# Swapping residues in an antibody Fv against a NUDIX domain-containing protein

Our target is a NUDIX domain-containing protein from Actinomycetes: MDDPKRVRTASVLLVDVQGRLLLQLRDGKAPVGPNKWAIPGGYINPGETPEFAAQRELREETGLVATNASFGLFWHGLRTFSNALGHAEWNVYCAATQAKQEDVVLGEGAAMVFLSPPEIDQLPLVENARYFVRKFLNSAHYQRLRTHR

We start from this Fv, its heavy (HC) and light (LC) chains each numbered sequentially: VH: DVQLQESGPSLVKPSQTLSLTCSVTGDSIRSDSWSWIRKFPGNRLEYMGYVDKDDSTYYNPSLKSRISITRDTSKNQYYLDLNSVTTEDTATYYCANFQLEYWGQGTLVTVSA VL: DIVLTQSPATLSVTPGNSVSLSCRASQSISLLVHWYQQKSHESPRLLIKFRNQLHSGIPSRFSGSGSGTDFTLSINSVETEDFGMYFCQQALFTLYTFGGGTKLEIK

Computed backbone of the complex, before any changes:
């Protein structure tokens, strides 16, 4: 990484037994993307692996865990979105869950909701979520996870 | 402690521009996004649109290009302009924050020749 | 646009009885429904957000349920201060839409 101010992020595309994705509605006070929908995740702390950070952020924001065999990397790379400062390293994981909406403990934002692909298609997503969610829903990763038992 | 108050004319003639002000106290308008809603005779509520923290806007397609929502952070106010009004624009107009938790008291605007 | 259909249009009730007000969406809005009360000459008052989250300061006799397309606002033991209009609102899609309202009136 050549930019000393580059941030590193980790996030999780969590898929339930109905094929819905868990997404966060950011509240009106959020510094980035207020009142828009985002993928659960956050910054990677010094000394953390991206995998550990993704799992930590998921638990902190939702109360859910994704440490099962379905957990895997969906997308890794450098990409700049208009809603980020400088270049960012994105580590986007995916996993299946048996969790239900009532199992979610909202740790951040206005809401944390399992949403179906038709519902997601009409959402005001933050730019990075729009990019990754659209790629994910058209991916083999998603097809495999939505049939996971 | 957040309070919103609408102000502006109560009577507007057809083809004129309806202009309303929302004054916000108890919080900075920089800290949220801000909406206009109207209630027609007969109790039908219509969401008109909002202005965001970066001054970007969203407008109800039914109002097309007739609507403009702007803000002035130095006065802690935001504004509604609705062009080319007709009698069908007669309604009580409300300002509110984006999540519709805080509402102004409403102002009735009658459009009449 | 997402159409919200509220029923009944008018509901007459004796104070002390319980009621349920219906809101049906033209397509799934998941759990993203809010409920408002509006009394004569007042602004709307947020009662319930996100289907079942009671807003601060709202009496516990108000509750909400449902998911997808069918939602219910329940008022346990209606009090005289509860008479007025009730609106549902969907908050899933960018263009917020409201139901046509249910008028709760004294029987």
């Amino acid at each position: 990484m050549d930019d000393p101010k580059r941030v590193r992020t980790a996030s999780v595309l969590l898929v339930d037994v109905q094929g819905r994705l868990l997404l966060q509605l950011r509240d009106g006070k959020a510094p980035v993307g207020p009142n828009k929908w985002a993928i659960p995740g956050g910054y990677i702390n010094p000394g953390e692996t991206p995998e550990f950070a993704a799992q930590r952020e998921l638990r902190e924001e939702t109360g859910l865990v994704a440490t099962n065999a379905s957990f895997g990397l969906f997308w890794h790379g450098l990409r700049t979105f208009s809603n980020a400062l400088g270049h960012a390293e994105w580590n986007v994981y995916c996993a299946a869950t048996q969790a239900k909406q009532e199992d979610v403990v909202l740790g951040e934002g206005a809401a944390m909701v399992f949403l179906s692909p038709p519902e997601i298609d009409q959402l005001p997503l933050v730019e990075n979520a729009r990019y990754f969610v659209r790629k994910f829903l058209n991916s083999a990763h998603y097809q495999r996870l939505r049939t996971h038992r | 402690d957040v309070q919103l108050q609408e102000s502006g004319p109560s009577l507007v003639k057809p083809s004129q521009t309806l202009s309303l002000t929302c004054s916000v106290t108890g919080d900075s308008i920089r800290s949220d996004s801000w909406s206009w809603i109207r209630k027609f005779p007969g109790n039908r509520l219509e969401y008109m649109g909002y202005v965001d923290k970066d001054d970007s806007t969203y407008y109800n397609p039914s109002l097309k290009s007739r609507i403009s929502i702007t803000r002035d952070t130095s006065k802690n106010q935001y504004y509604l302009d609705l062009n080319s009004v007709t009698t069908e624009d007669t309604a009580t107009y409300y300002c509110a924050n984006f999540q519709l938790e805080y509402w102004g008291q409403g102002t009735l605007v009658t459009v009449s020749a | 646009d997402i159409v919200l259909t509220q029923s009944p249009a008018t509901l007459s009730v004796t104070p002390g009885n319980s009621v349920s007000l219906s809101c049906r969406a033209s397509q799934s809005i998941s759990l993203l429904v809010h409920w408002y009360q509006q009394k004569s000459h007042e602004s709307p008052r947020l009662l319930i957000k996100f289907r079942n989250q009671l807003h601060s300061g709202i009496p516990s006799r108000f509750s909400g349920s449902g998911s997808g397309t069918d939602f219910t606002l329940s008022i346990n033991s209606v009090e005289t201060e509860d008479f007025g209009m009730y609106f549902c609102q969907q908050a899933l899609f960018t263009l917020y839409t409201f139901g046509g309202g249910t008028k709760l009136e004294i029987k």

All structures and binding effects here are computed predictions, so experiments might tell a different story.

## HC S31P and HC S33K

Together, these CDR-H1 swaps are predicted to reduce affinity sharply. Beforehand, HC S31 hydrogen-bonds to target K29, and HC S33 grazes target N35. Afterward, the binder cannot be placed reliably. Proline may distort the loop, or lysine may crowd it; we cannot separate the two. The starting design remains our best so far, the incumbent.

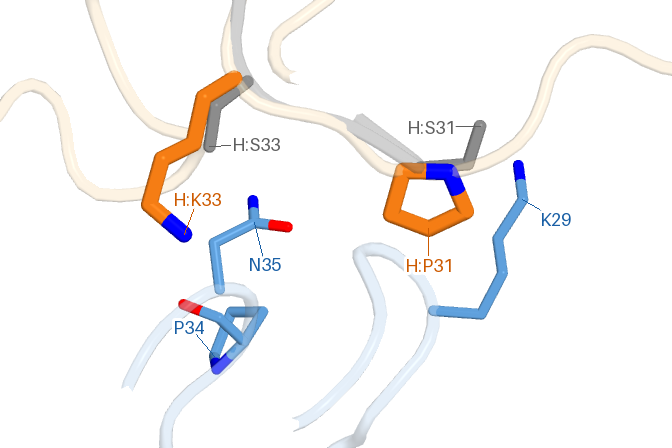
HC S31P and S33K overlaid on the earlier pose, with old side chains gray, new ones orange, and target K29, P34 and N35 blue. Each close-up shows one of several predicted models, with close polar atoms joined by dashes; a bond that most other predictions lack is treated as absent in the text.

## HC F98H and LC L31I

This variant's predicted engagement with the target intensifies greatly. In CDR-H3, histidine rests against target N35, as phenylalanine did. In CDR-L1, isoleucine keeps leucine's partners, target Q101 and V113. Meanwhile, LC L32 loses target V113 and LC L92 loses target E119, so the contacts don't explain the gain. We carry both swaps forward without crediting either alone.

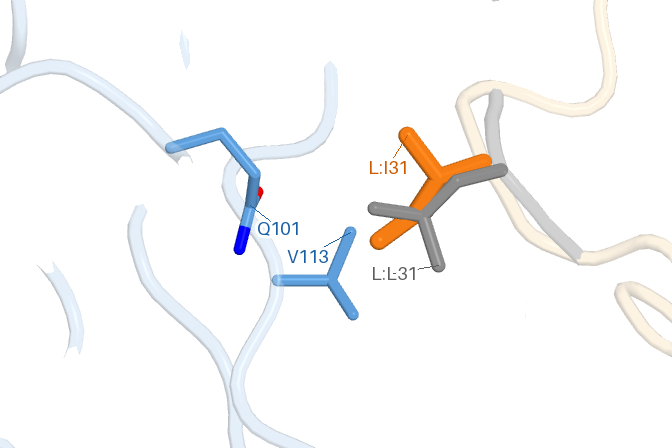
LC L31I beside target Q101 and V113.

## LC L32Y

Carrying LC L32Y, the binder forms a far weaker modelled interaction than the incumbent does. This CDR-L1 leucine lies against target W37, and with tyrosine no convincing pose emerges. An aromatic ring can be a good partner for tryptophan, but here there may be no room for one. Leucine stays.

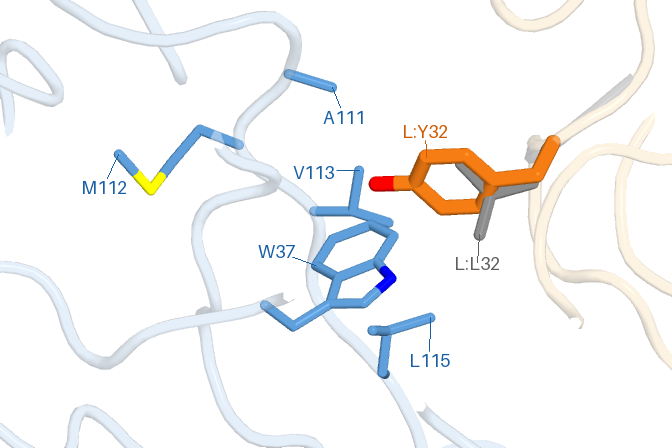
LC L32Y overlaid on the earlier pose, with target W37, A111, M112, V113 and L115.

## HC H98Y

The HC H98Y variant is expected to bind less tightly than the incumbent. Tyrosine still meets target N35, and LC L92 even regains target E119, so the contacts offer no clear cause. Perhaps histidine's smaller ring, with its polar nitrogens, better suits the asparagine amide. We keep histidine.

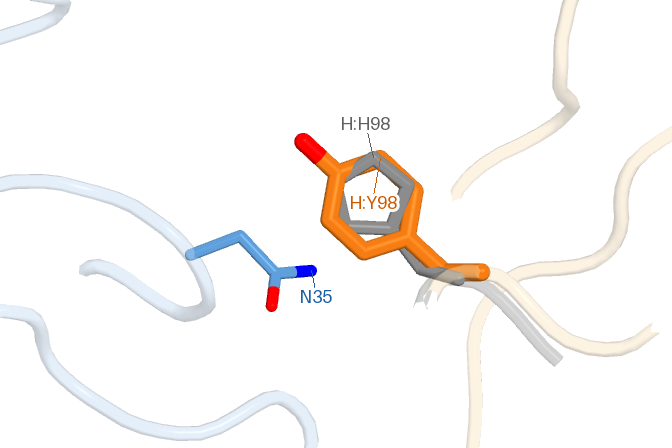
HC H98Y beside target N35.

## LC L32W and LC L92F

These swaps greatly reduce computed affinity. In the incumbent, LC L32 contacts target W37, while LC L92, in CDR-L3, contacts target L123. With both enlarged, there is no trustworthy pose to inspect. The tyrosine result makes bulk at LC 32 our suspect, though this pair alone cannot establish that. The incumbent stands.

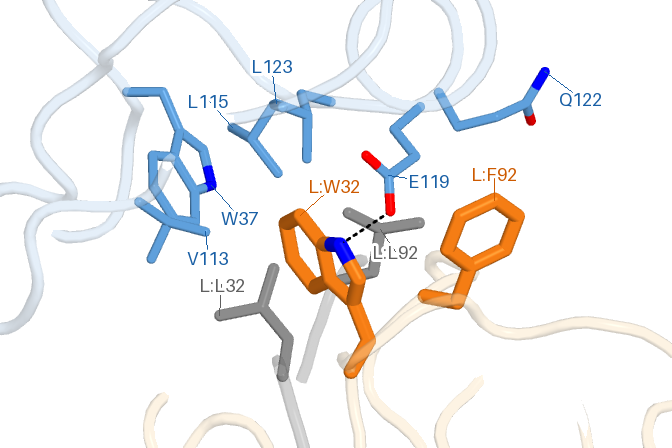
LC L32W and L92F among target W37, V113, L115, E119, Q122 and L123.

## HC S33A and HC Y58P

With these swaps, predicted engagement fades. In the incumbent, HC S33 hydrogen-bonds to target N35; alanine lacks the hydroxyl and only brushes it. In CDR-H2, proline gives up tyrosine's faint contact with target K36. The missing bond is a plausible cost, but so is proline's constraint on the backbone. We take neither swap.

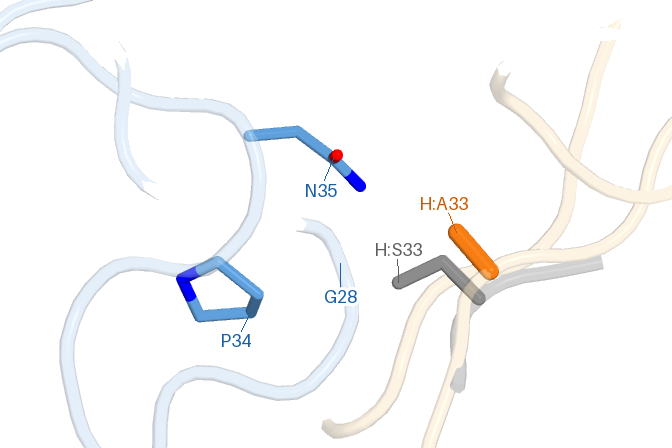
HC S33A with target G28, P34 and N35.

## LC L92F

With LC L92F alone, the modelled interaction is stronger than the incumbent's. Where leucine reaches only target L123, phenylalanine spans target E119, Q122 and L123. Its broad ring probably covers the nonpolar stretches of these side chains better.

Elsewhere, HC H98 gains a hydrogen bond to target N35, and LC Q27 gains one to target Q122. HC K53 trades packing against target P34 for K29, while hydrogen bonds from HC S31 to target K29 and from the LC S30 backbone to target E119 disappear. This becomes the incumbent, and it strengthens our suspicion of LC L32W in the earlier pair.

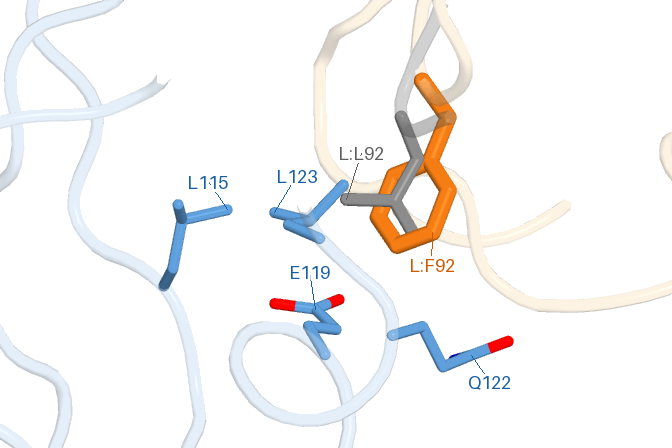
LC L92F with target L115, E119, Q122 and L123.

## HC D52E and LC F92H

By prediction, this variant should bind less tightly than the incumbent. In CDR-H2, the longer acid skims target P34 and K36 instead of P34 and N35. Histidine at LC 92 keeps target E119 and Q122 and hydrogen-bonds to the E119 backbone, but lets go of L123.

HC S31 and LC S30 recover their hydrogen bonds, while HC H98 loses its bond to target N35. Added polar contacts may not repay lost hydrophobic packing, although either swap could be responsible. We discard both.

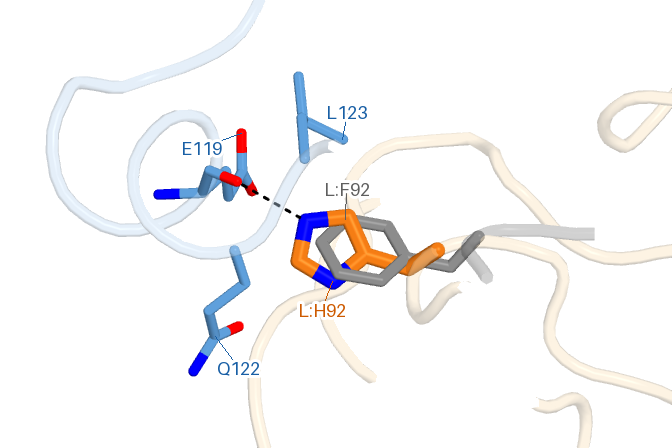
LC F92H with target E119, Q122 and L123.

## HC S31K and HC D32N

These CDR-H1 swaps are roughly neutral for predicted affinity. Lysine, like serine before it, hardly reaches target G28 and K29. Asparagine preserves aspartate's packing against target K29 but, being uncharged, loses the salt bridge. That bridge appears dispensable in this setting. The incumbent is unchanged.

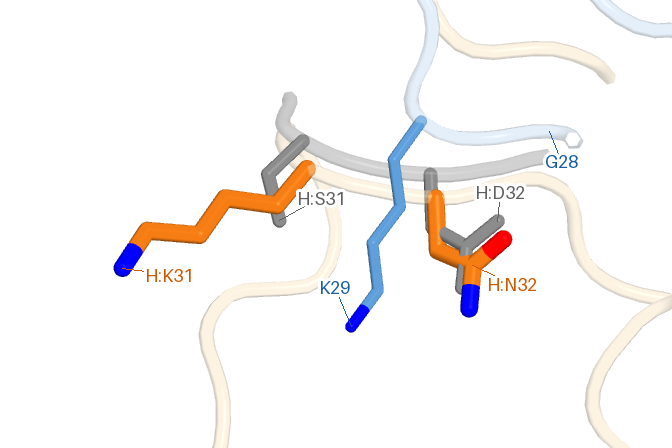
HC S31K and D32N near target G28 and K29.

## LC F50Y

The LC F50Y variant's computed engagement remains about steady. Either ring at this CDR-L2 position sits against target L25, A110 and A111. This nonpolar patch seems to tolerate the added hydroxyl without rewarding it, and phenylalanine stays.

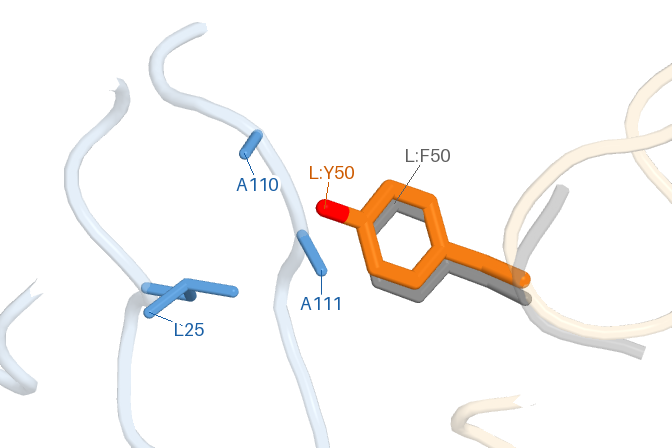
LC F50Y with target L25, A110 and A111.

## HC D27S

Carrying HC D27S, the binder roughly matches the incumbent in predicted strength. This CDR-H1 aspartate forms a salt bridge with target K29, whereas serine makes no lasting contact. Salt bridges often yield little net benefit because water also solvates the charges well, which may apply here. We retain aspartate.

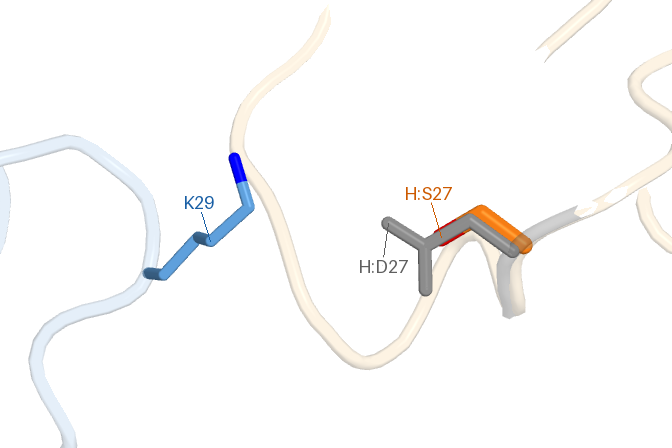
HC D27S near target K29.

## HC D27K and HC S33R

This variant is expected to bind far less tightly than the incumbent. Lysine at HC 27 loses the bridge to target K29. Arginine at HC 33 replaces serine's hydrogen bonds to target N35 and the G28 backbone with a glancing touch on N35. HC D32 also loses its hold on target K29, and HC K53 its bond to that residue's backbone.

Since simply removing the HC 27 charge costs little, we might suspect crowding at HC 33, repulsion between the new positive charges and target K29, or both. Neither swap survives.

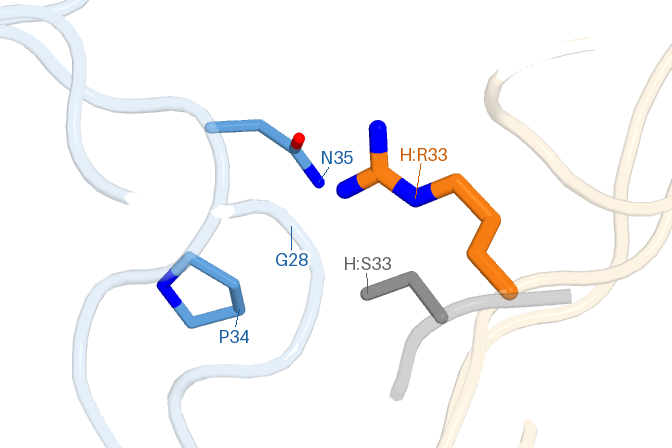
HC S33R with target G28, P34 and N35.

## LC I31G

The LC I31G swap reduces predicted affinity steeply. Isoleucine nestles against target Q101 and V113; glycine has no side chain to do so, and may also loosen the loop. Among other shifts, LC S30 gains a hydrogen bond to target E119, while LC Q27 loses its bond to target Q122. Hydrophobic bulk appears important here, and isoleucine stays.

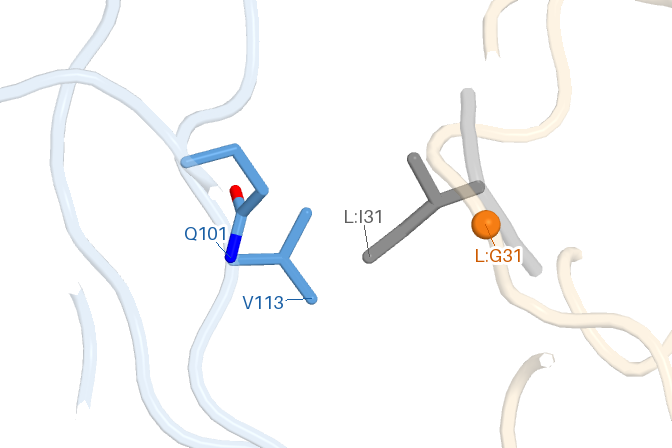
LC I31G beside target Q101 and V113.

## HC D32E and LC I31T

This variant's modelled engagement weakens. Glutamate still lies along target K29 but forms no salt bridge. Threonine, branched like isoleucine but smaller and polar, scarcely meets target Q101 and V113. Given the earlier tolerance for losing that bridge, reduced packing at LC 31 is the likelier cause. We keep the incumbent.

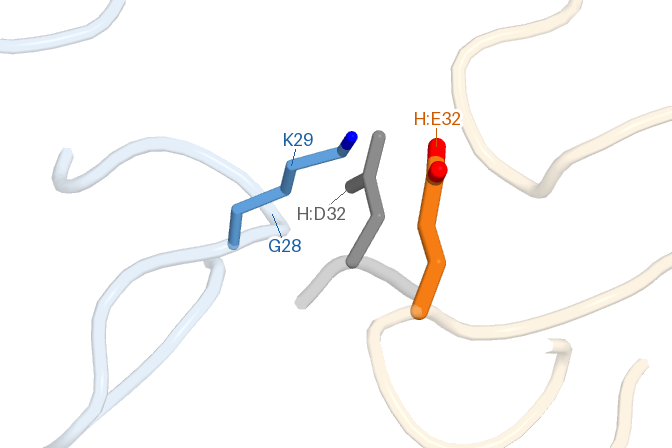
HC D32E near target G28 and K29.

## HC K53R and HC D54N

With these CDR-H2 swaps, the predicted interaction is stronger than the incumbent's. Lysine lies against target K29 and A30 and hydrogen-bonds to both backbones. Arginine keeps the K29 bond and leans on target P31 instead. At HC 54, aspartate has no persistent contact, while asparagine lightly touches target P31 and P34. Arginine's flat guanidinium group may suit the proline ring, or removing the neighboring negative charge may help. Both swaps go forward.

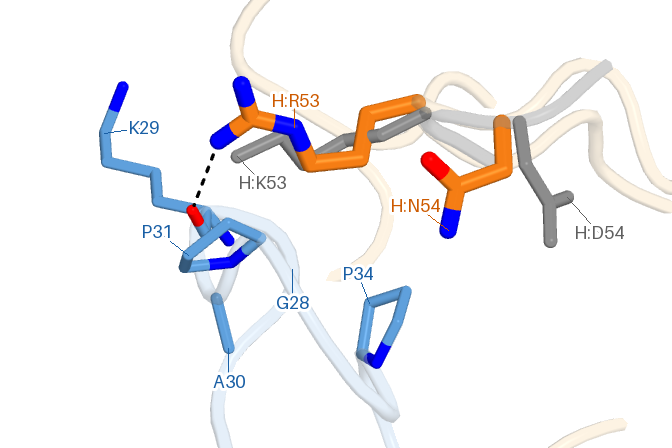
HC K53R and D54N with target G28, K29, A30, P31 and P34.

## What this target wants

The best design combines HC K53R, D54N and F98H with LC L31I and L92F, and is predicted to bind far better than the start: VH: DVQLQESGPSLVKPSQTLSLTCSVTGDSIRSDSWSWIRKFPGNRLEYMGYVDRNDSTYYNPSLKSRISITRDTSKNQYYLDLNSVTTEDTATYYCANHQLEYWGQGTLVTVSA VL: DIVLTQSPATLSVTPGNSVSLSCRASQSISILVHWYQQKSHESPRLLIKFRNQLHSGIPSRFSGSGSGTDFTLSINSVETEDFGMYFCQQAFFTLYTFGGGTKLEIK

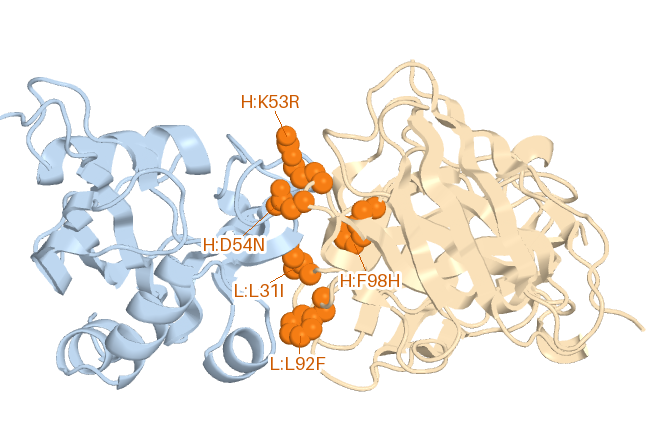
The final complex, with the target pale blue, the binder pale orange, and side chains that differ from the start as orange spheres.

On the light chain, the predictions favor hydrophobic side chains of fitting size: isoleucine at LC 31 against target Q101 and V113, leucine at LC 32 against target W37, and phenylalanine at LC 92 across target E119, Q122 and L123. LC 50 accepts phenylalanine or tyrosine.

On the heavy chain, they favor compact polar partners for target N35, namely serine at HC 33 and histidine at HC 98. They also favor HC R53 and N54, as a pair, along the target loop around P31. Either salt bridge to target K29 seems individually expendable.

They discourage shrinking LC 31, placing large aromatics at LC 32, and using tyrosine at HC 98. On the less certain evidence of paired swaps, they also disfavor long, positive side chains at HC 33, histidine at LC 92, and proline at HC 31 or HC 58.